Substitutions in an antibody Fv against a DUF4911 protein

The starting design is an antibody Fv modelled against a DUF4911 domain-containing protein from Actinomycetota. Its heavy and light chains are called HC and LC here, each numbered sequentially. All structures and effects on binding are computed, not measured.

Target: MPDRTTYEIVIRGRPSARLLRPLLDDFTFEHHDDGTTGLIGPVTDTAHLHGLLAHLASVNAEVISIAPLTDQSDHRPRSATP

Starting design: VH: QVQLVQSGAEVKKPGSSVKVSCKASGYTSNIYAISWVRQAPGQGLEYLGIIYVYSGRTNYNEKFKGRVTITADKSTSTAYMELSSLRSEDTAVYYCARRDLIKNSGDYGMEVWGQGTMVTVSS VL: DVVMTQSPLSLPVTLGQPASISCRSSQSLLDNLEITQLYWFQQRPGQSPRRLIYKVSNRDSGVPDRFSGSGSGTDFTLKISRVEAEDVGVYYCMQAVQFPYTFGQGTKLEIK

In silico complex, binder last:
Amino acid sequence: MPDRTTYEIVIRGRPSARLLRPLLDDFTFEHHDDGTTGLIGPVTDTAHLHGLLAHLASVNAEVISIAPLTDQSDHRPRSATP
Amino acid sequence: QVQLVQSGAEVKKPGSSVKVSCKASGYTSNIYAISWVRQAPGQGLEYLGIIYVYSGRTNYNEKFKGRVTITADKSTSTAYMELSSLRSEDTAVYYCARRDLIKNSGDYGMEVWGQGTMVTVSS
Amino acid sequence: DVVMTQSPLSLPVTLGQPASISCRSSQSLLDNLEITQLYWFQQRPGQSPRRLIYKVSNRDSGVPDRFSGSGSGTDFTLKISRVEAEDVGVYYCMQAVQFPYTFGQGTKLEIK
């Protein structure tokens, strides 16, 4: 893929670092009030996404939702200056 | 660089509501969260709640149950905090602060703060 | 809620001398991702808070290296190796292991 797409994967609970370690290097974890956890990070292609989901399934993580995030904002043109 | 600019000071009567805005600039995306923190005169810091701008998901401090509403408008990169049923003890400076959700895992943010908005509640 | 207790609450320091601020939490700040969620903020007179230290010991961009953070579990320390006039203000620790996030009472650093 010519670009990476940021995804949010929402899972039930607050899994330990041990279970999620392969995802930790590239993903940010957000603990939600409703007891779910958001995993936010880059997905390079379809095979990468399938690998992430296979890993989550292998550790019995219950995936609630999967969505690409829109990363475009009004700030991009103004923040292009170094 | 990254900036958070808040709306101006407000003077309110007890029982009314106030809505403070927090406009973000200098960002490359809308994948961030905005926290709200207040400080009564001469007092410490108190956390009110947070909004994840990309999704609209919120978490609220239960102490303010039913009185605080936090919203965001992605198209204007602006977050809002509305506090209703105002009391004199709600007199405080209200701050917004941001968390970049693309940066290092496990950083709970507040690395950039707005200038603060003084809200005075008096009869 | 996690209670954050700072000491001292008032800290007069002679210019050029070291300063040390203690922060103690009512429970461990190690989260389920094995990250210790302790943060330090500085509020100069009349200004917004500014983050100094994140995740116990990491200095934010632009924070002088005379500031250092340390600690683990429930006991944490912010040190200033040589206090300068610009360091006057109130220092807060904050935990982010359990929502709502909570701050210590603040430590007022004064030159004297």

The heavy chain sits across the target's strands. HC Tyr52 and Arg99 meet target Glu30, HC Tyr54 hydrogen-bonds to target Glu8, and HC Arg57 and Asn59 engage the target from His32 to Asp34. The light chain reaches in with CDR-L1, where LC Leu33 rests against target Ala17 and Phe29.

1. What's the binding outcome of HC Y27H? Result: no meaningful predicted shift. The CDR-H1 tyrosine only grazes target Ser73 and Arg76, and histidine makes no lasting contact, so there seems little to lose in this pose. The starting design stays.

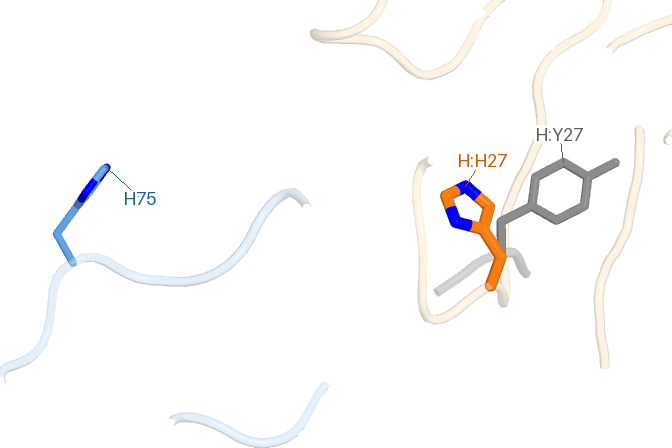
HC Y27H near target His75, with the old side chain gray, the new one orange and target residues blue. These views use one predicted model apiece and draw its polar contacts as dashes; some don't hold up in repeat predictions, and the text doesn't count them.

2. How does binding respond to LC N32W with LC A96G? Result: improved predicted binding. In CDR-L1, Asn32 hydrogen-bonds to target His31 and the backbone of Pro15 and Ala17. Tryptophan instead lies against target Arg14, Pro15, Phe29, His31 and Thr37, a patch that plausibly suits a broad aromatic ring. HC Tyr52 also gains contact with target His32, while HC Ser105 loses its bond to target Phe27. LC position 96 stays off the target, but its effect cannot be separated from the tryptophan's. Both substitutions carry forward.

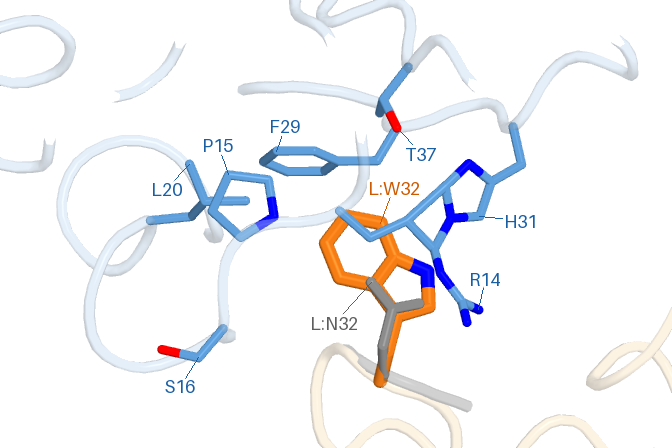
LC N32W among target Arg14, Pro15, Leu20, Phe29, His31 and Thr37.

3. If we introduce HC S55D, R57W and L101E, does binding go down? Result: yes, it is predicted to drop sharply. Beforehand, HC Arg57 forms a salt bridge with target Asp34, HC Leu101 leans on target Glu30, and HC Ser55 brushes target Glu8. The mutant cannot be placed reliably, so its contacts are unknown. Removing a positive charge and adding negative ones probably sits badly with this acidic surface. The mutant is set aside.

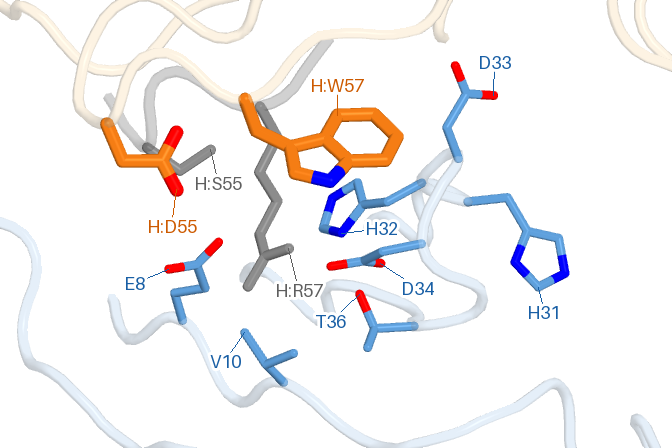
HC R57W and S55D laid onto the earlier pose, near target Glu8, His32, Asp33 and Asp34.

4. What's the outcome of HC I102L with LC F99Y? Result: a reduction in predicted binding. In CDR-H3, leucine touches target Thr6 just as isoleucine does, and neither ring at LC position 99 holds the target. The losses lie elsewhere: HC Asn30 leaves target Gln72, HC Tyr52 leaves target His32, and HC Asn59 loses its bond to the target's His31 backbone. New contact between HC Ser29 and target Asp71 apparently does not compensate, and the pair is dropped.

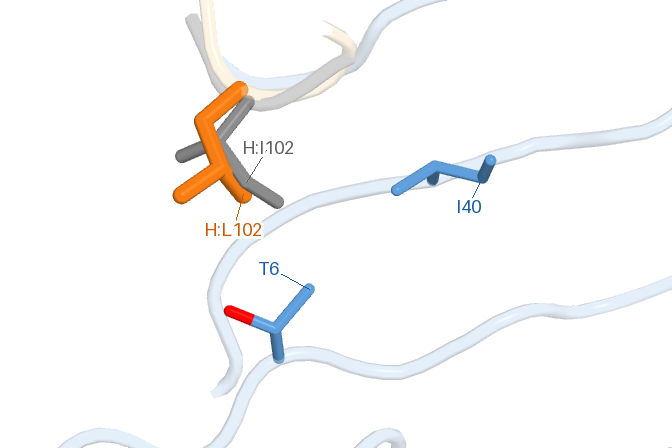
HC I102L beside target Thr6 and Ile40.

5. How does binding respond to HC N59H with HC G106Y? Result: impaired binding in the model. Asn59, in CDR-H2, hydrogen-bonds to the target backbone at His31 and Asp33. Histidine still touches Asp33 but makes neither bond, suggesting that the small amide fits this backbone better. HC position 106 has no stable contact either way, though it may share the blame. Neither substitution is kept.

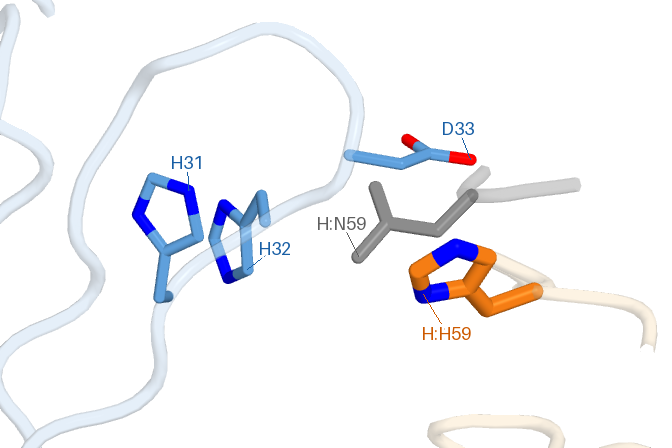
HC N59H beside target His31, His32 and Asp33.

6. If we introduce HC I102L alone, does binding go down? Result: yes, predicted binding drops. Contact with target Thr6 survives, but the pose shifts. HC Asn30, Tyr52 and Asn59 lose packing against target Gln72, His32 and Asp33 respectively, although LC Glu34 gains a salt bridge to target Arg21. In this background, moving the side chain's branch point seems to reseat the antibody. The best design so far keeps isoleucine.

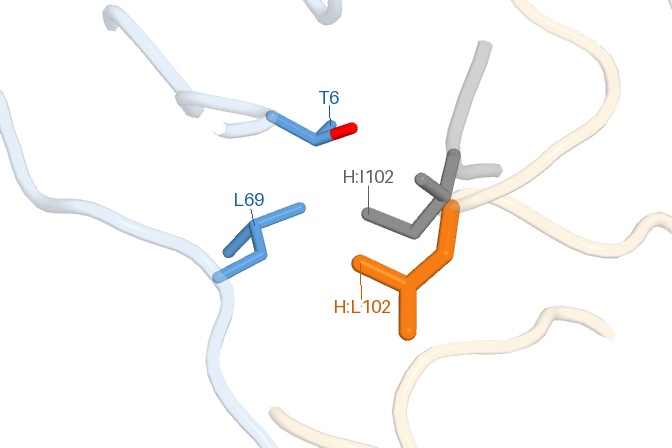
HC I102L near target Thr6 and Leu69, with the old binder laid onto the new pose.

7. What's the binding outcome of HC A33V? Result: a predicted improvement. Neither alanine nor valine at this CDR-H1 position makes lasting contact with the target, so the contacts do not explain the gain. The larger side chain might brace neighbouring loops. Valine joins the best design so far.

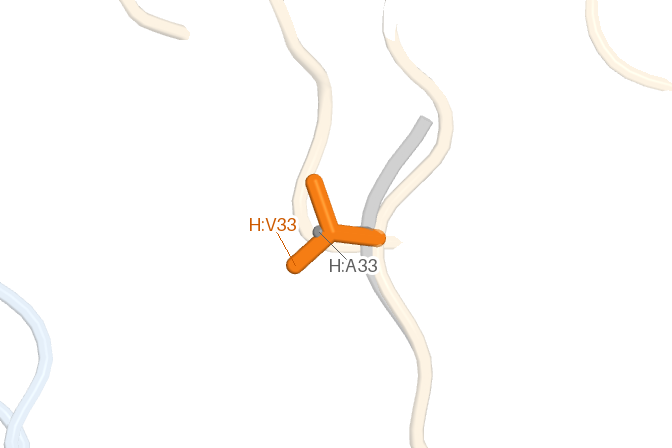
HC A33V, with no target residue close enough to draw.

8. How does binding respond to LC F99Y alone? Result: essentially unchanged predicted binding. The CDR-L3 phenylalanine skims target Asp33, whereas tyrosine settles against both His31 and Asp33. Elsewhere, HC Arg57 gains a hydrogen bond to target His32, while HC Asn59 and Lys103 lose theirs to the target backbone at Asp33 and Phe27. Gains and losses appear to cancel, and the mutant is not adopted.

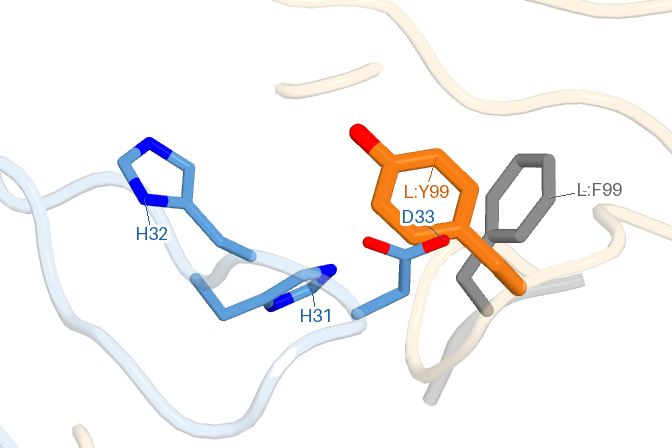
LC F99Y beside target His31, His32 and Asp33.

9. If we introduce HC N104D and Y108L, does binding go down? Result: yes, it drops in the model. In CDR-H3, position 104 stays off the target, and leucine loses Tyr108's faint contact with target Thr28. Nearby HC Lys103 lets go of target Phe27, whose backbone bonds to HC Ser105 instead. The added charge or the missing ring may rearrange the loop. Both substitutions are discarded.

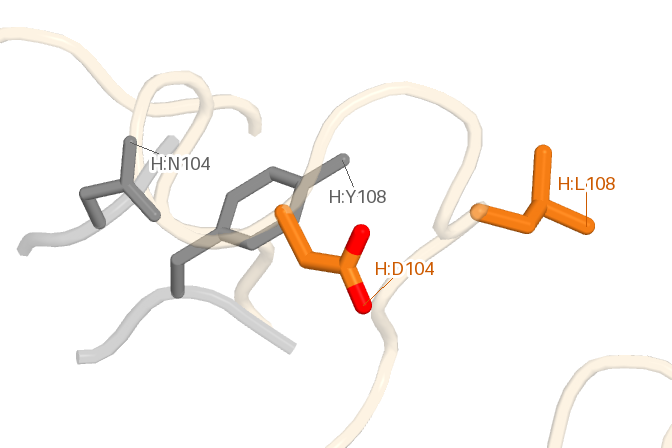
HC N104D and Y108L, with the old binder laid onto the new pose and no target residue close enough to draw.

10. What's the outcome of HC N59R, L101T and K103M? Result: a large predicted reduction. HC Lys103 lies along target Asp26 and Phe27 and hydrogen-bonds to the backbone of Asp25 and Phe27. Methionine, lacking the charged amine, keeps none of this. HC Thr101 touches target Thr28 and Ile40 but loses leucine's backbone bond to Thr28 and its contact with Glu30. HC Arg59 trades a bond to the target's Asp33 backbone for a salt bridge with that residue. The CDR-H3 losses are a plausible cause, though not isolated, and nothing carries forward.

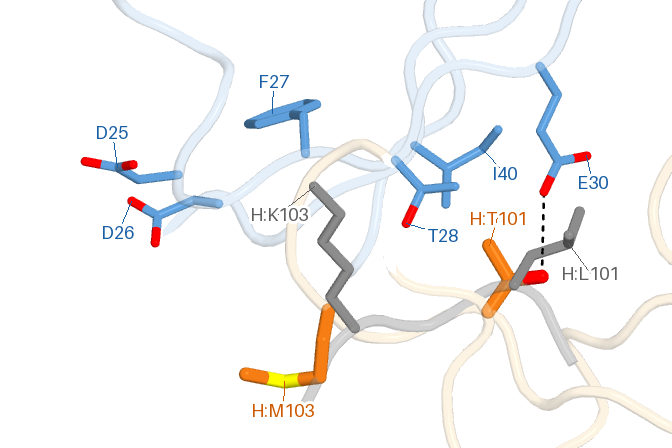
HC L101T and K103M near target Asp25, Asp26, Phe27, Thr28, Glu30 and Ile40.

11. How does binding respond to HC R57T with HC K103N? Result: severely impaired predicted binding. HC Arg57 pairs with target Asp34 and HC Lys103 sits against target Asp26, and both become shorter and neutral. No dependable pose emerges, but losing reach and positive charge beside acidic residues is a likely explanation. The best design so far stands.

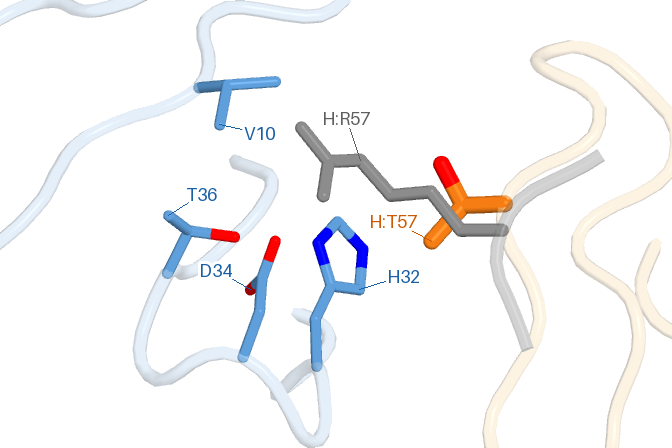
HC R57T near target Val10, His32, Asp34 and Thr36.

12. If we combine HC D100S, HC I102L and LC F99Y, does binding go down? Result: no, it is predicted to go up. HC position 100 stays off the target, HC Leu102 only brushes target Thr6, Ile40 and Asp71, and LC Tyr99 has no stable contact. The visible gain is in CDR-H1, where HC Gly26 and Tyr27 form backbone hydrogen bonds with target Asp74. Removing a negative charge may suit this acidic target, but D100S is never tested alone, and HC Val33 was absent from the earlier leucine mutants. All three carry forward.

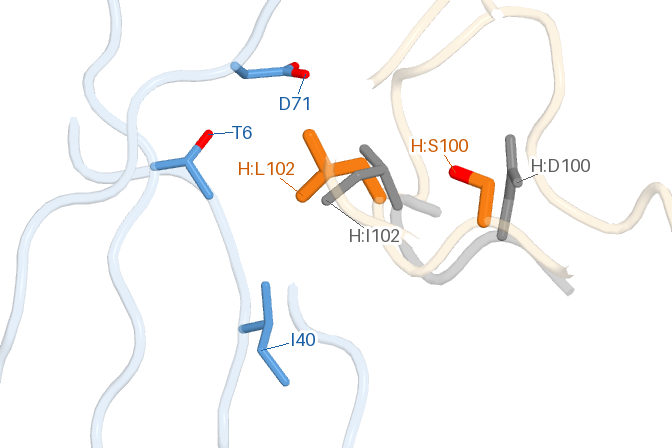
HC I102L and D100S with target Thr6, Ile40 and Asp71.

13. What's the outcome of HC G26R with HC Y54R? Result: a large reduction in predicted binding. HC Gly26 bonds through its backbone to target Asp74, while HC Tyr54 hydrogen-bonds to target Glu8 and rests on Leu69. The mutant's placement is too uncertain to read. Arginine may lack the flexibility or ring shape these sites need, however attractive its charge. The pair is rejected.

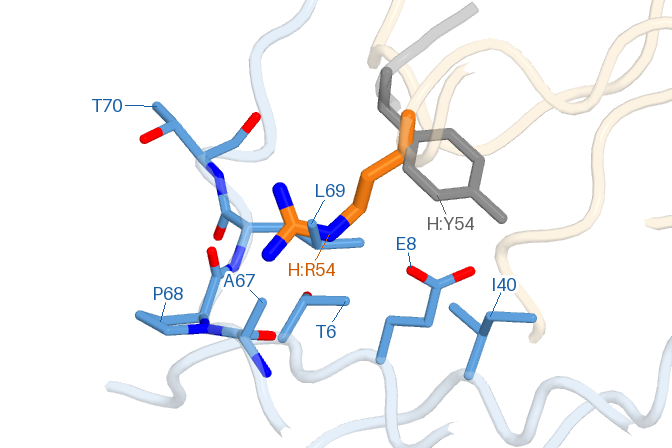
HC Y54R laid onto the earlier pose, near target Thr6, Glu8, Ile40 and Leu69.

14. How does binding respond to HC N30I with LC E34G? Result: impaired predicted binding. HC Asn30 hydrogen-bonds along the target loop from Thr70 to Gln72. Isoleucine still touches that loop but loses the bonds, and the nearby hold on target Asp74 disappears too, suggesting that the amide helps pin this stretch. LC Gly34 also gives up glutamate's contact with target Ala17, so either substitution could contribute. Neither is kept.

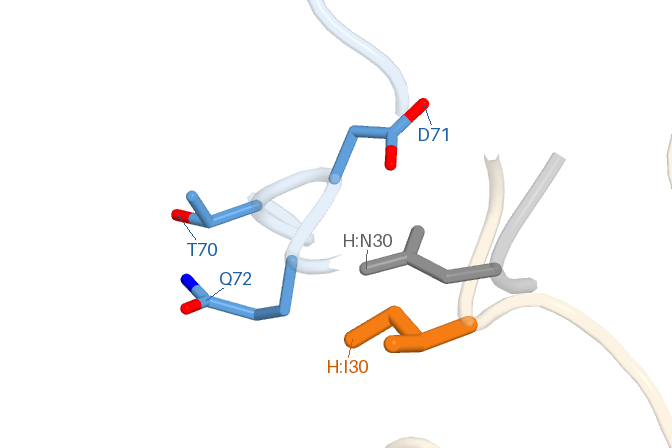
HC N30I beside target Thr70, Asp71 and Gln72.

15. If we introduce HC L101N and LC V97W, does binding go down? Result: yes, predicted binding falls steeply. Asparagine loses HC Leu101's backbone bond to target Thr28 and its contact with Glu30, and HC Tyr27 releases target Ser73 and Asp74. LC Trp97 reaches target His31, which valine does not, but this apparently cannot make up the difference. A polar residue may seat poorly at HC position 101, though the bulky tryptophan could also matter. The mutant is set aside.

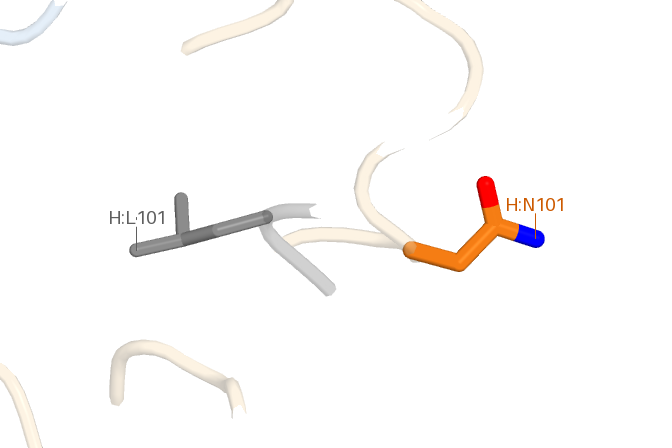
HC L101N, with the old binder laid onto the new pose and no target residue close enough to draw.

The best design overall is mutant 12, carrying HC A33V, D100S and I102L with LC N32W, A96G and F99Y. Its predicted binding is far better than the starting design's, and its interface is modelled with moderate confidence.

Final design: VH: QVQLVQSGAEVKKPGSSVKVSCKASGYTSNIYVISWVRQAPGQGLEYLGIIYVYSGRTNYNEKFKGRVTITADKSTSTAYMELSSLRSEDTAVYYCARRSLLKNSGDYGMEVWGQGTMVTVSS VL: DVVMTQSPLSLPVTLGQPASISCRSSQSLLDWLEITQLYWFQQRPGQSPRRLIYKVSNRDSGVPDRFSGSGSGTDFTLKISRVEAEDVGVYYCMQGVQYPYTFGQGTKLEIK

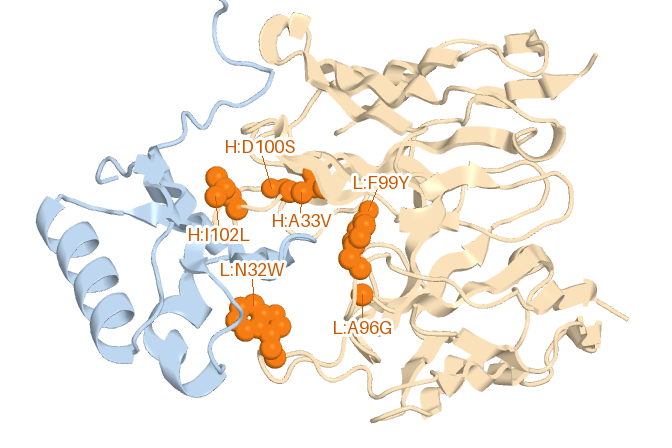
The final complex, with the target pale blue, the binder pale orange and side chains that differ from the start as orange spheres.

What does this target want from a binder? The predictions favor long, positive side chains at particular acidic sites: HC Arg57 at target Asp34, HC Arg99 at Glu30 and HC Lys103 beside Asp26. They favor hydrogen-bonding tyrosines at HC positions 52 and 54, facing target Glu30 and Glu8, and small amides at HC positions 30 and 59 to meet the target backbone. Nonpolar contact comes from HC Leu101 over the strand at target Glu30, and from LC Trp32 and Leu33 around target Phe29. Valine is preferred to alanine at HC position 33, even without direct contact.

The predictions disfavor mutants that add negative charge to the heavy-chain loops, remove HC Arg57 or Lys103, make HC position 101 polar, or put arginines at HC positions 26 and 54. These warnings come from combined substitutions, so individual blame is uncertain. Context matters too: HC I102L lowers predicted binding on its own, yet belongs to the best combination.